# Editing a minibinder against a Microgenomates two-component regulator

The target was a two-component transcriptional regulator of the winged helix family from the Microgenomates group, possibly just one domain of it.

Target sequence: MKRVLIVDDDSDLLKLYKQAFLNASFLVDDVSTIPSAEKLIASKKYDLILLDLLFPSTDTLSTIRFIRNKNTLNSETPILVLTNLETGEKTKKALEYGANECLFKVTQTPGAITKTALRLIGNNHSYTNH

Starting binder: MDVKNMSDEEIDDLINDLRKRIYKGDKEAAIELKEVSEQLYENGHKMFDLYAKFLIKQYGKPKKLNIKNSRDAYDKLAIVLEQLIKKLDQ

Folding the sequences together gives this model.
């Protein structure tokens, strides 16, 4: 079974995304804060990290850098970013810092998000995390 | 559109396409989304509750999602999509 970490401060969206990934046969951990996310990222290996780009009072871009530069357990784990922003500087920086893909929440169904997750996990098999 | 014989993947792709068209201002896509949602409820589709709650959250933008059951989701979604269709008429 694949394990996903879902990070979003909106409790309704968190529950909806969790149900979508459970329906797609994932093991799901979900958190609503960046400190809780970073604690889990440091202690568990994930097959995918689903990360909301916009948290109040928190620099989510620093979390991407934490995953890529400071965390050997998840340094190669696919990061799928969800954002309410169509495009912009934050989206570009998220990709530069190591996010694998950014999806615009407004146009994505839960099913589309899980398909993208599976595709990113499948592509990552070539780079096997040890 | 008749969704009774569509696979789960086909329904998901249809809803995703309709939402992209709605984002671009396509009123006919919003009317079709309402019809698709009604058919999913009427056919007892296993994913209806998830799609309905998601659509209510995205288009109705309530502060808190308080859905009691599938009938409640259906009734609230109908209101939200009718309001969306009227907004796209302007």
């Amino acid at each position: 079974m694949k394990r996903v970490l879902i990070v979003d401060d909106d409790s309704d969206l968190l529950k909806l995304y969790k149900q979508a990934f459970l329906n797609a046969s994932f093991l799901v951990d979900d958190v609503s804060t960046i400190p809780s996310a970073e604690k889990l990222i440091a202690s568990k290996k994930y097959d995918l990290i689903l990360l909301d780009l916009l948290f109040p009072s928190t620099d989510t871009l620093s979390t991407i850098r934490f995953i890529r530069n400071k965390n050997t357990l998840n340094s190669e784990t696919p990061i799928l970013v969800l954002t309410n922003l169509e495009t912009g500087e934050k989206t570009k920086k998220a990709l530069e810092y190591g996010a694998n893909e950014c999806l615009f929440k407004v146009t994505q169904t839960p099913g589309a998000i899980t398909k993208t997750a599976l595709r990113l996990i499948g592509n990552n098999h070539s780079y096997t995390n040890h | 559109m008749d969704v009774k014989n569509m696979s789960d993947e086909e329904i998901d792709d249809l809803i995703n396409d309709l939402r992209k068209r709605i984002y671009k201002g396509d009123k006919e896509a919003a009317i079709e989304l309402k019809e698709v949602s009604e058919q999913l409820y009427e056919n007892g589709h296993k994913m209806f509750d998830l799609y309905a709650k998601f659509l209510i959250k995205q288009y109705g933008k309530p502060k808190k999602l308080n859905i009691k059951n599938s009938r409640d989701a259906y009734d609230k979604l109908a209101i939200v999509l009718e309001q969306l269709i009227k907004k796209l008429d302007q």

All structures and binding outcomes here were predicted by a model, and none was measured in an experiment.

## The binder's third and fourth helices

The first candidate carried Leu50→Phe in helix 3, and the model rated it far more likely to bind than the starting binder. Leu50 had rested against the target's Leu16, Gln19, Ala20 and Pro110. Phe50 kept all of these except Ala20, while the binder's Phe54 lost contact with target Gln108. With no new partners to explain the gain, the likely reason was that a broad aromatic ring fitted this largely nonpolar patch better. This design became the parent sequence, meaning the best so far and the one on which new edits were made.

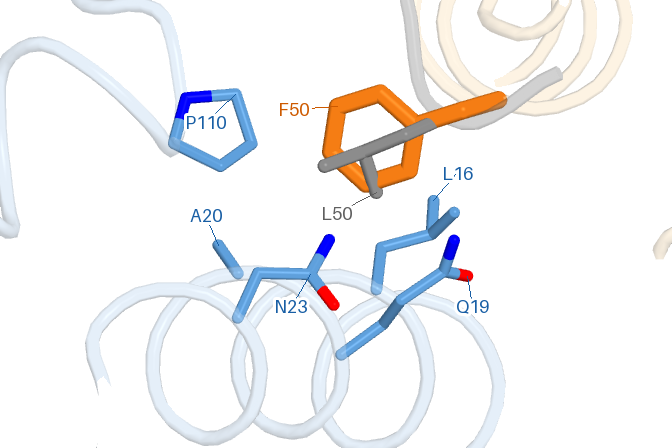
Leu50→Phe, with the old side chain in gray, the new one in orange, and target Leu16, Gln19, Ala20, Asn23 and Pro110 in blue. Each close-up shows one of several predicted models, with close polar atoms joined by dashes; the text counts only contacts that most of the models share.

Tyr23→Asn + Phe54→Tyr + Lys57→Arg made predicted binding much less likely. In the parent sequence, Tyr23 of helix 1 hydrogen-bonded to target Glu86 and lay against Phe104, Val106 and Thr107. On helix 3, Phe54 covered target Leu16, Thr109 and Pro110, and Lys57 formed salt bridges with target Asp10 and Asp12. The model could not place the edited binder reliably. Losing the ring at 23, adding a hydroxyl at 54 or reshaping the positive group at 57 could each have contributed.

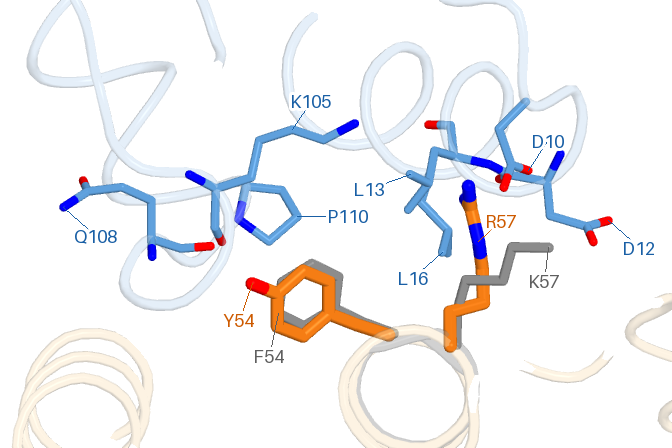
Lys57→Arg and Phe54→Tyr, laid onto the parent's pose, with target Asp10, Asp12, Leu13, Leu16, Lys105, Gln108 and Pro110.

With Glu82→Lys in helix 4, the candidate was far less likely to bind, by the model. Neither side chain made steady contact with the target, yet helix 1 loosened. Binder Glu9 stopped packing against target Lys115, and binder Asp12 lost its contact with target Gly111 and its hydrogen bond to the Ala112 backbone. The charge reversal may have acted through the binder's fold or overall electrostatics, but the contacts did not show how.

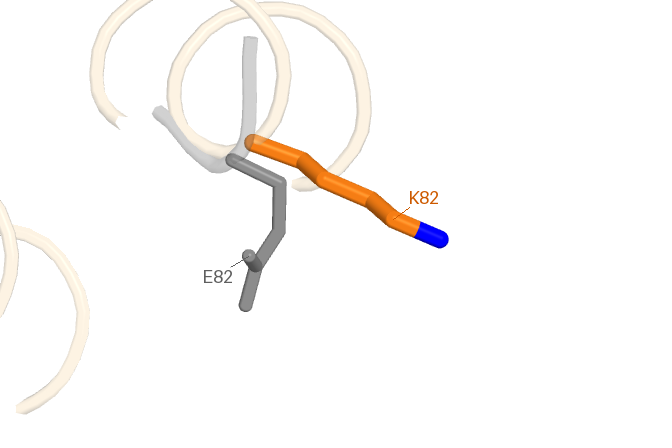
Glu82→Lys, with no target residue near enough to be drawn.

Back on helix 3, Lys53→Trp sharply lowered the modelled chance of binding. Lys53 had only grazed target Leu16, whereas the tryptophan pressed against Leu13 and Leu16, and the binder shifted. Binder Asp8 and Lys46 gained hydrogen bonds to target Asn23, as did binder Asp12 to the target's Gly111 backbone. In exchange, target Lys115 lost its salt bridge with binder Asp13 and its packing with Glu9, and binder Ile15 came off target Thr109. The bulky indole seemed to win local contact by pushing the binder out of a better position.

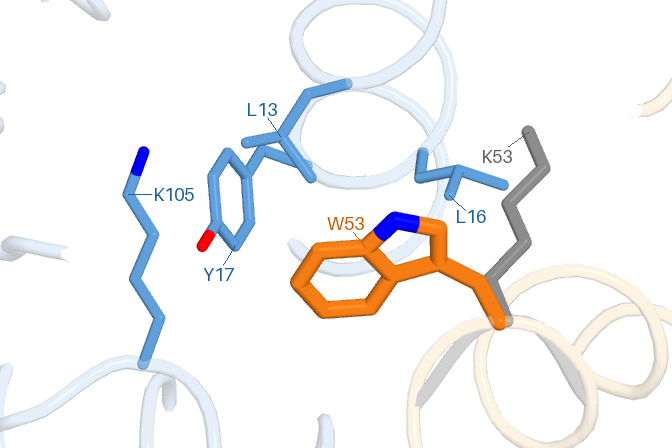
Lys53→Trp, with the old binder laid onto the new pose, beside target Leu13, Leu16, Tyr17 and Lys105.

## Around the target's Thr109 and Lys115

The next candidate combined helix 1 and loop edits, Asp12→Ala + Arg19→Leu + Leu65→Gln, and was predicted to be much less likely to bind. Binder Asp12 had hydrogen-bonded to target Thr109 and the Ala112 backbone, and Arg19 to the backbone of target Lys105 and Val106. Alanine and leucine side chains cannot form such bonds, and the binder took a different pose. Its Ala12 just brushed target Val106 and Thr107, and Leu19 leaned on Val106. In the loop, Gln65 scarcely reached target Asp12, which Leu65 had held through packing and a backbone hydrogen bond. The effects of the three edits could not be separated.

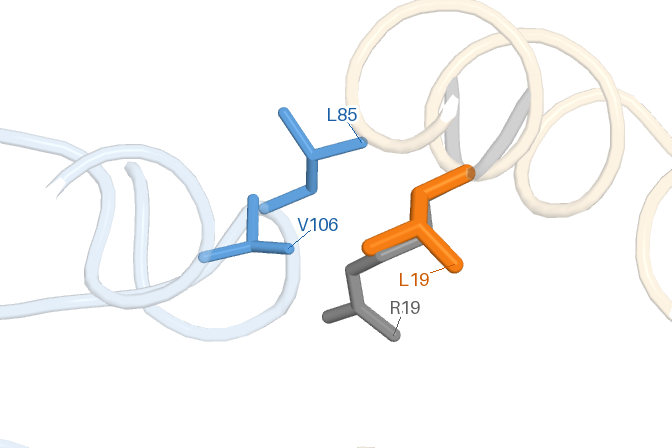
Arg19→Leu, with the old binder laid onto the new pose, beside target Leu85 and Val106.

Asp12→Glu, made alone in the binder, left it far less likely to bind in the prediction. The glutamate kept the hydrogen bonds to target Thr109 and the Ala112 backbone and added one to the Gly111 backbone. Binder Arg19 also gained a bond to the target's Gln108 backbone, and the only loss was the packing of binder Glu9 on target Lys115. These contacts did not explain so large a drop. The site lay at the start of a target helix, where exposed backbone NH groups suit a carboxylate, and perhaps the shorter aspartate reached them with less strain.

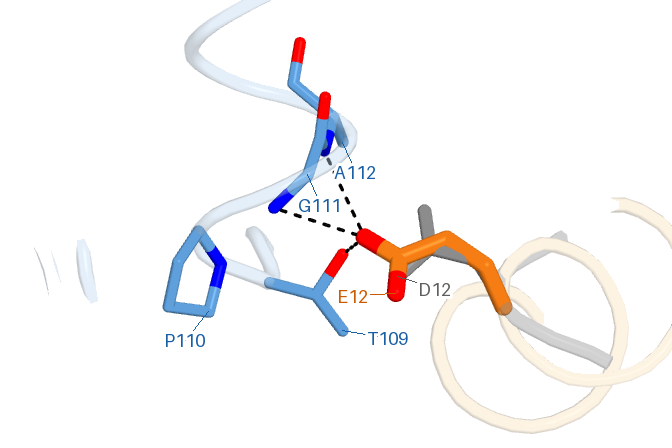
Binder Asp12→Glu next to target Thr109, Pro110, Gly111 and Ala112.

For Glu9→Arg + Lys63→Phe + Leu65→Thr, the model found binding much less likely than for the parent sequence. Glu9, early in helix 1, had formed a salt bridge with target Lys115. In the loop, Leu65 had held target Asp12, while Lys63 only skimmed it. No dependable pose emerged after the edits. An arginine facing Lys115 would be expected to turn attraction into repulsion, though the loop edits may have mattered as well.

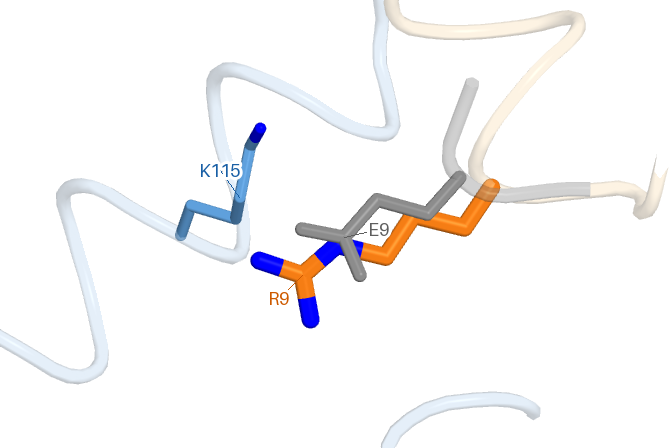
Glu9→Arg with target Lys115.

Lys20→His, further along helix 1, brought a large fall in the predicted likelihood of binding. Lys20 had lain against target Thr107, and the histidine kept that contact while adding a hydrogen bond to the same residue's backbone. Nothing in the contacts accounted for the fall. Lysine's positive charge or its greater tendency to form a helix may have been worth more than the added bond.

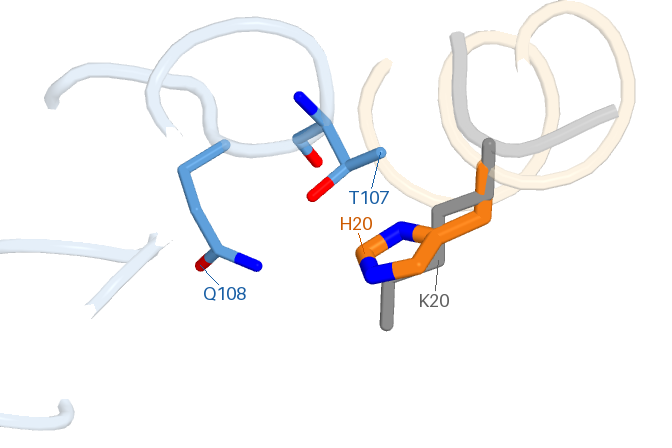
Lys20→His beside target Thr107 and Gln108.

The model judged Phe54→Leu, on helix 3, far less likely to bind. Leucine touched the same target residues as the ring had: Leu16, Thr109 and Pro110. The differences lay elsewhere, as binder Asp12, Ile15 and Arg19 lost their packing on target Gly111, Thr109 and Thr107, respectively. Arg19 gained a hydrogen bond to the target's Gln108 backbone, and binder Gln58 met target Val106. The larger ring may have acted as a spacer that kept helix 1 well seated.

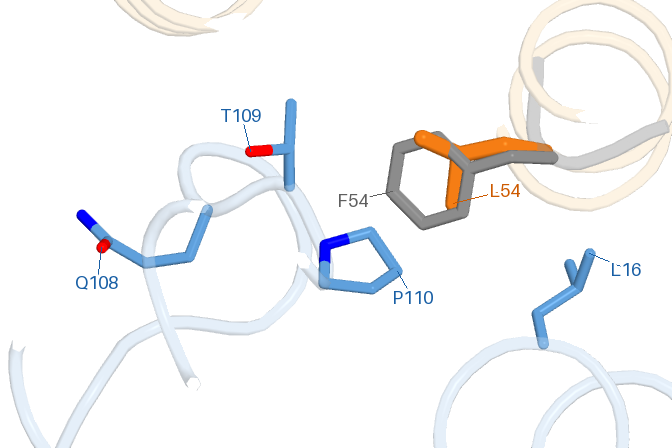
Phe54→Leu among target Leu16, Gln108, Thr109 and Pro110.

Asn16→Tyr + Lys63→Asn + Leu65→Lys gave a candidate with a much lower modelled chance of binding. Asn16, in the middle of helix 1, had sat against target Thr109 and hydrogen-bonded to its backbone, while the loop residues lay by target Asp12. The predicted complex was too uncertain to show new contacts. Tyrosine may have been too large for such a close approach to the backbone, but this candidate could not distinguish that from an effect of the loop.

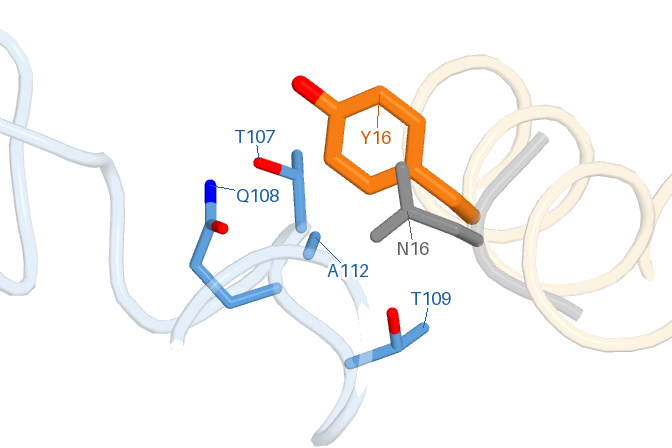
Asn16→Tyr with target Thr107, Gln108, Thr109 and Ala112.

At the same position, Asn16→Asp alone was also far less likely to bind, according to the model. Aspartate preserved the packing and backbone hydrogen bond at target Thr109, and only the packing of binder Arg19 on target Thr107 disappeared. Since the two side chains are nearly the same size, charge was the more plausible cause. A carboxylate is costly to shield from water, and this one sat about a helical turn from the binder's acidic Asp12 and Asp13.

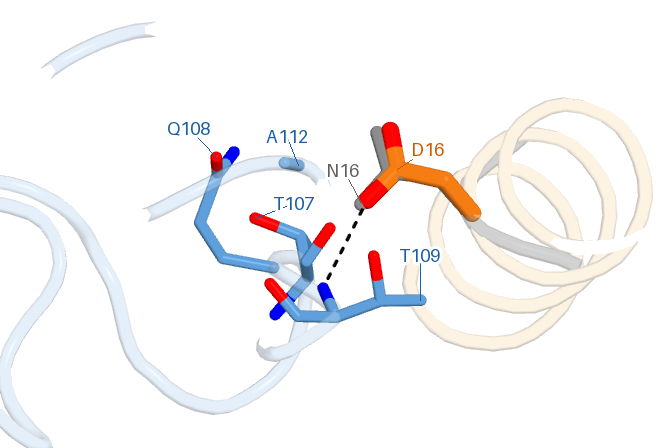
Asn16→Asp with target Thr107, Gln108, Thr109 and Ala112.

## The ends of helix 1 and the binder's loop

Glu9→Leu made predicted binding less likely. The glutamate had both packed against target Lys115 and paired with its charge, whereas leucine hardly reached it. The lost salt bridge was the simplest explanation, consistent with the earlier candidate carrying arginine here. Binder Asp13 also paired with Lys115, which may have cushioned the loss.

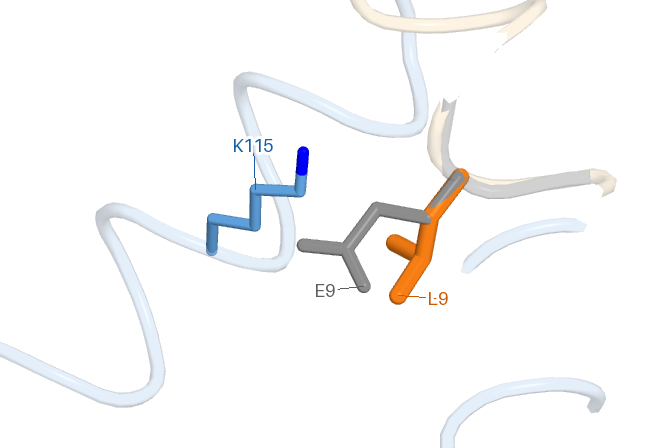
Glu9→Leu with target Lys115.

At the other end of the helix, Tyr23→Ala cut the computed likelihood of binding steeply. Tyrosine had spread over target Phe104, Val106 and Thr107 and hydrogen-bonded to Glu86. A methyl group could not be expected to do either job, and the model no longer settled on a pose. Because this edit came alone, it pointed to position 23 as an anchor, though it did not say whether the ring or the hydrogen bond mattered more.

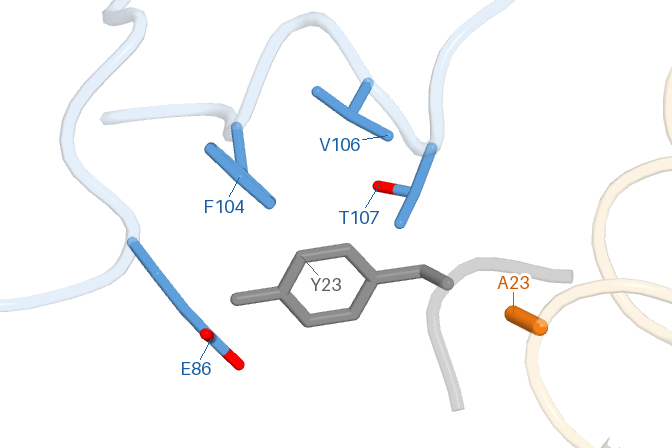
Tyr23→Ala with target Glu86, Phe104, Val106 and Thr107.

Arg19→Met + Tyr23→His + Lys61→Gly made the binder more likely to bind, by the model. Met19 gave up arginine's hydrogen bonds to the backbone of target Lys105 and Val106, and lay along Thr107 and Gln108 instead of Val106 and Thr107. His23 did what tyrosine had done, bonding to target Glu86 and covering Phe104, Val106 and Thr107, presumably because it too offered a flat ring with a polar group. Loop position 61 had no lasting target contact before or after. No single edit could be credited, and all three joined Phe50 in the new parent sequence.

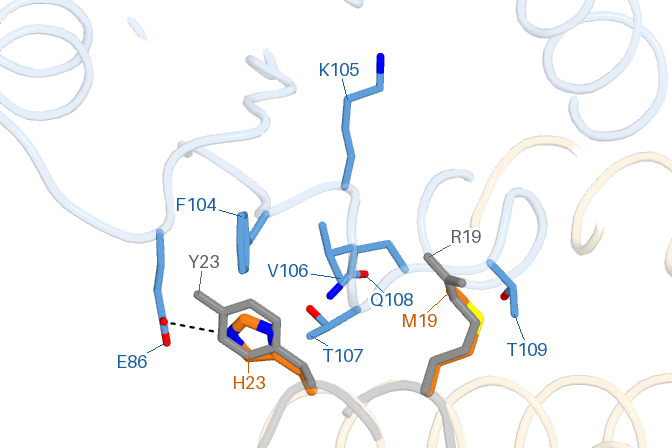
Tyr23→His and Arg19→Met with target Glu86, Phe104, Lys105, Val106, Thr107, Gln108 and Thr109.

Compared with that parent sequence, Met19→Glu + Lys64→Gln + Leu65→His was predicted to be far less likely to bind. Met19 had packed against target Thr107 and Gln108. Lys64 had hydrogen-bonded to target Ser11 and formed a salt bridge with target Asp12, which Leu65 also held. The model gave no trustworthy placement for this candidate. Glutamine could not keep the salt bridge, and glutamate put a charge on a packing position, so either could have hurt, as could the histidine.

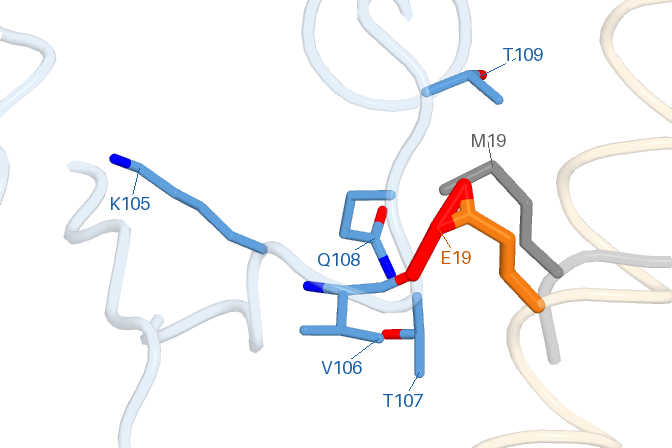
Met19→Glu with target Lys105, Val106, Thr107, Gln108 and Thr109.

Lys63→Glu in the loop left the predicted chance of binding about the same. Both side chains made only glancing contact with target Asp12. Tolerance of a charge reversal suggested that this position contributed little to the interface, and the edit was not carried forward.

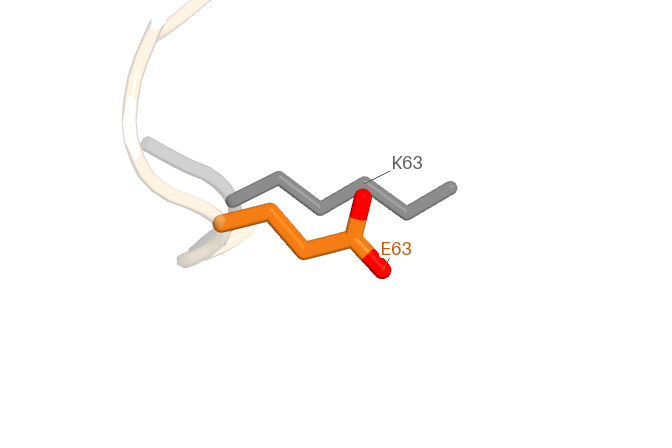
Lys63→Glu, with no target residue close enough to appear.

## The whole interface

The best design carried Arg19→Met + Tyr23→His + Leu50→Phe + Lys61→Gly. The model placed it confidently and rated it far more likely to bind than the starting binder.

Final binder: MDVKNMSDEEIDDLINDLMKRIHKGDKEAAIELKEVSEQLYENGHKMFDFYAKFLIKQYGGPKKLNIKNSRDAYDKLAIVLEQLIKKLDQ

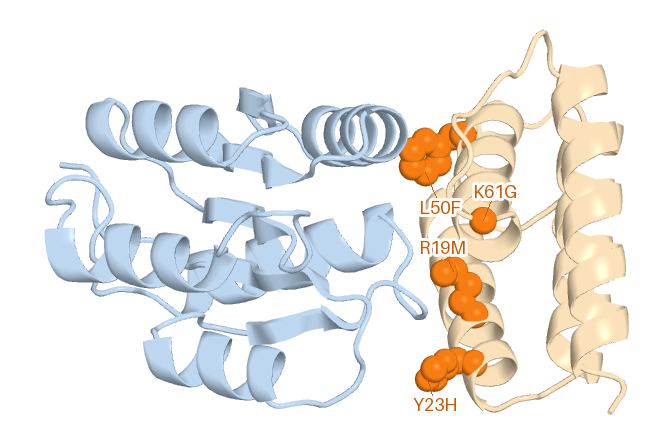
The final complex, with the target in pale blue, the binder in pale orange and the side chains that differ from the start as orange spheres.

The predictions favored a binder whose helix 1 ran along the target from Phe104 to Lys115. That meant acidic side chains at binder positions 9 and 13 for target Lys115, a short aspartate at 12 for the start of the target helix, and Ile15 and a neutral Asn16 against target Thr109. Lysine was preferred to histidine at 20. Position 23 called for a ring able to hydrogen-bond to target Glu86, either tyrosine or histidine, while 19 accommodated arginine or methionine.

On helix 3, the model preferred phenylalanine to leucine at both 50 and 54, over the patch around target Leu16 and Pro110. Binder Lys57 and Lys64 supplied positive charge for the acidic patch at target Asp10 and Asp12, with Leu65 alongside. These three were only edited in combinations, so their individual importance remained uncertain.

The predictions argued against tryptophan at binder position 53, lysine at 82, removing the ring at 23 and removing the acid at 9. They also disfavored seemingly conservative edits at 12, 16 and 20, even when those kept or added hydrogen bonds.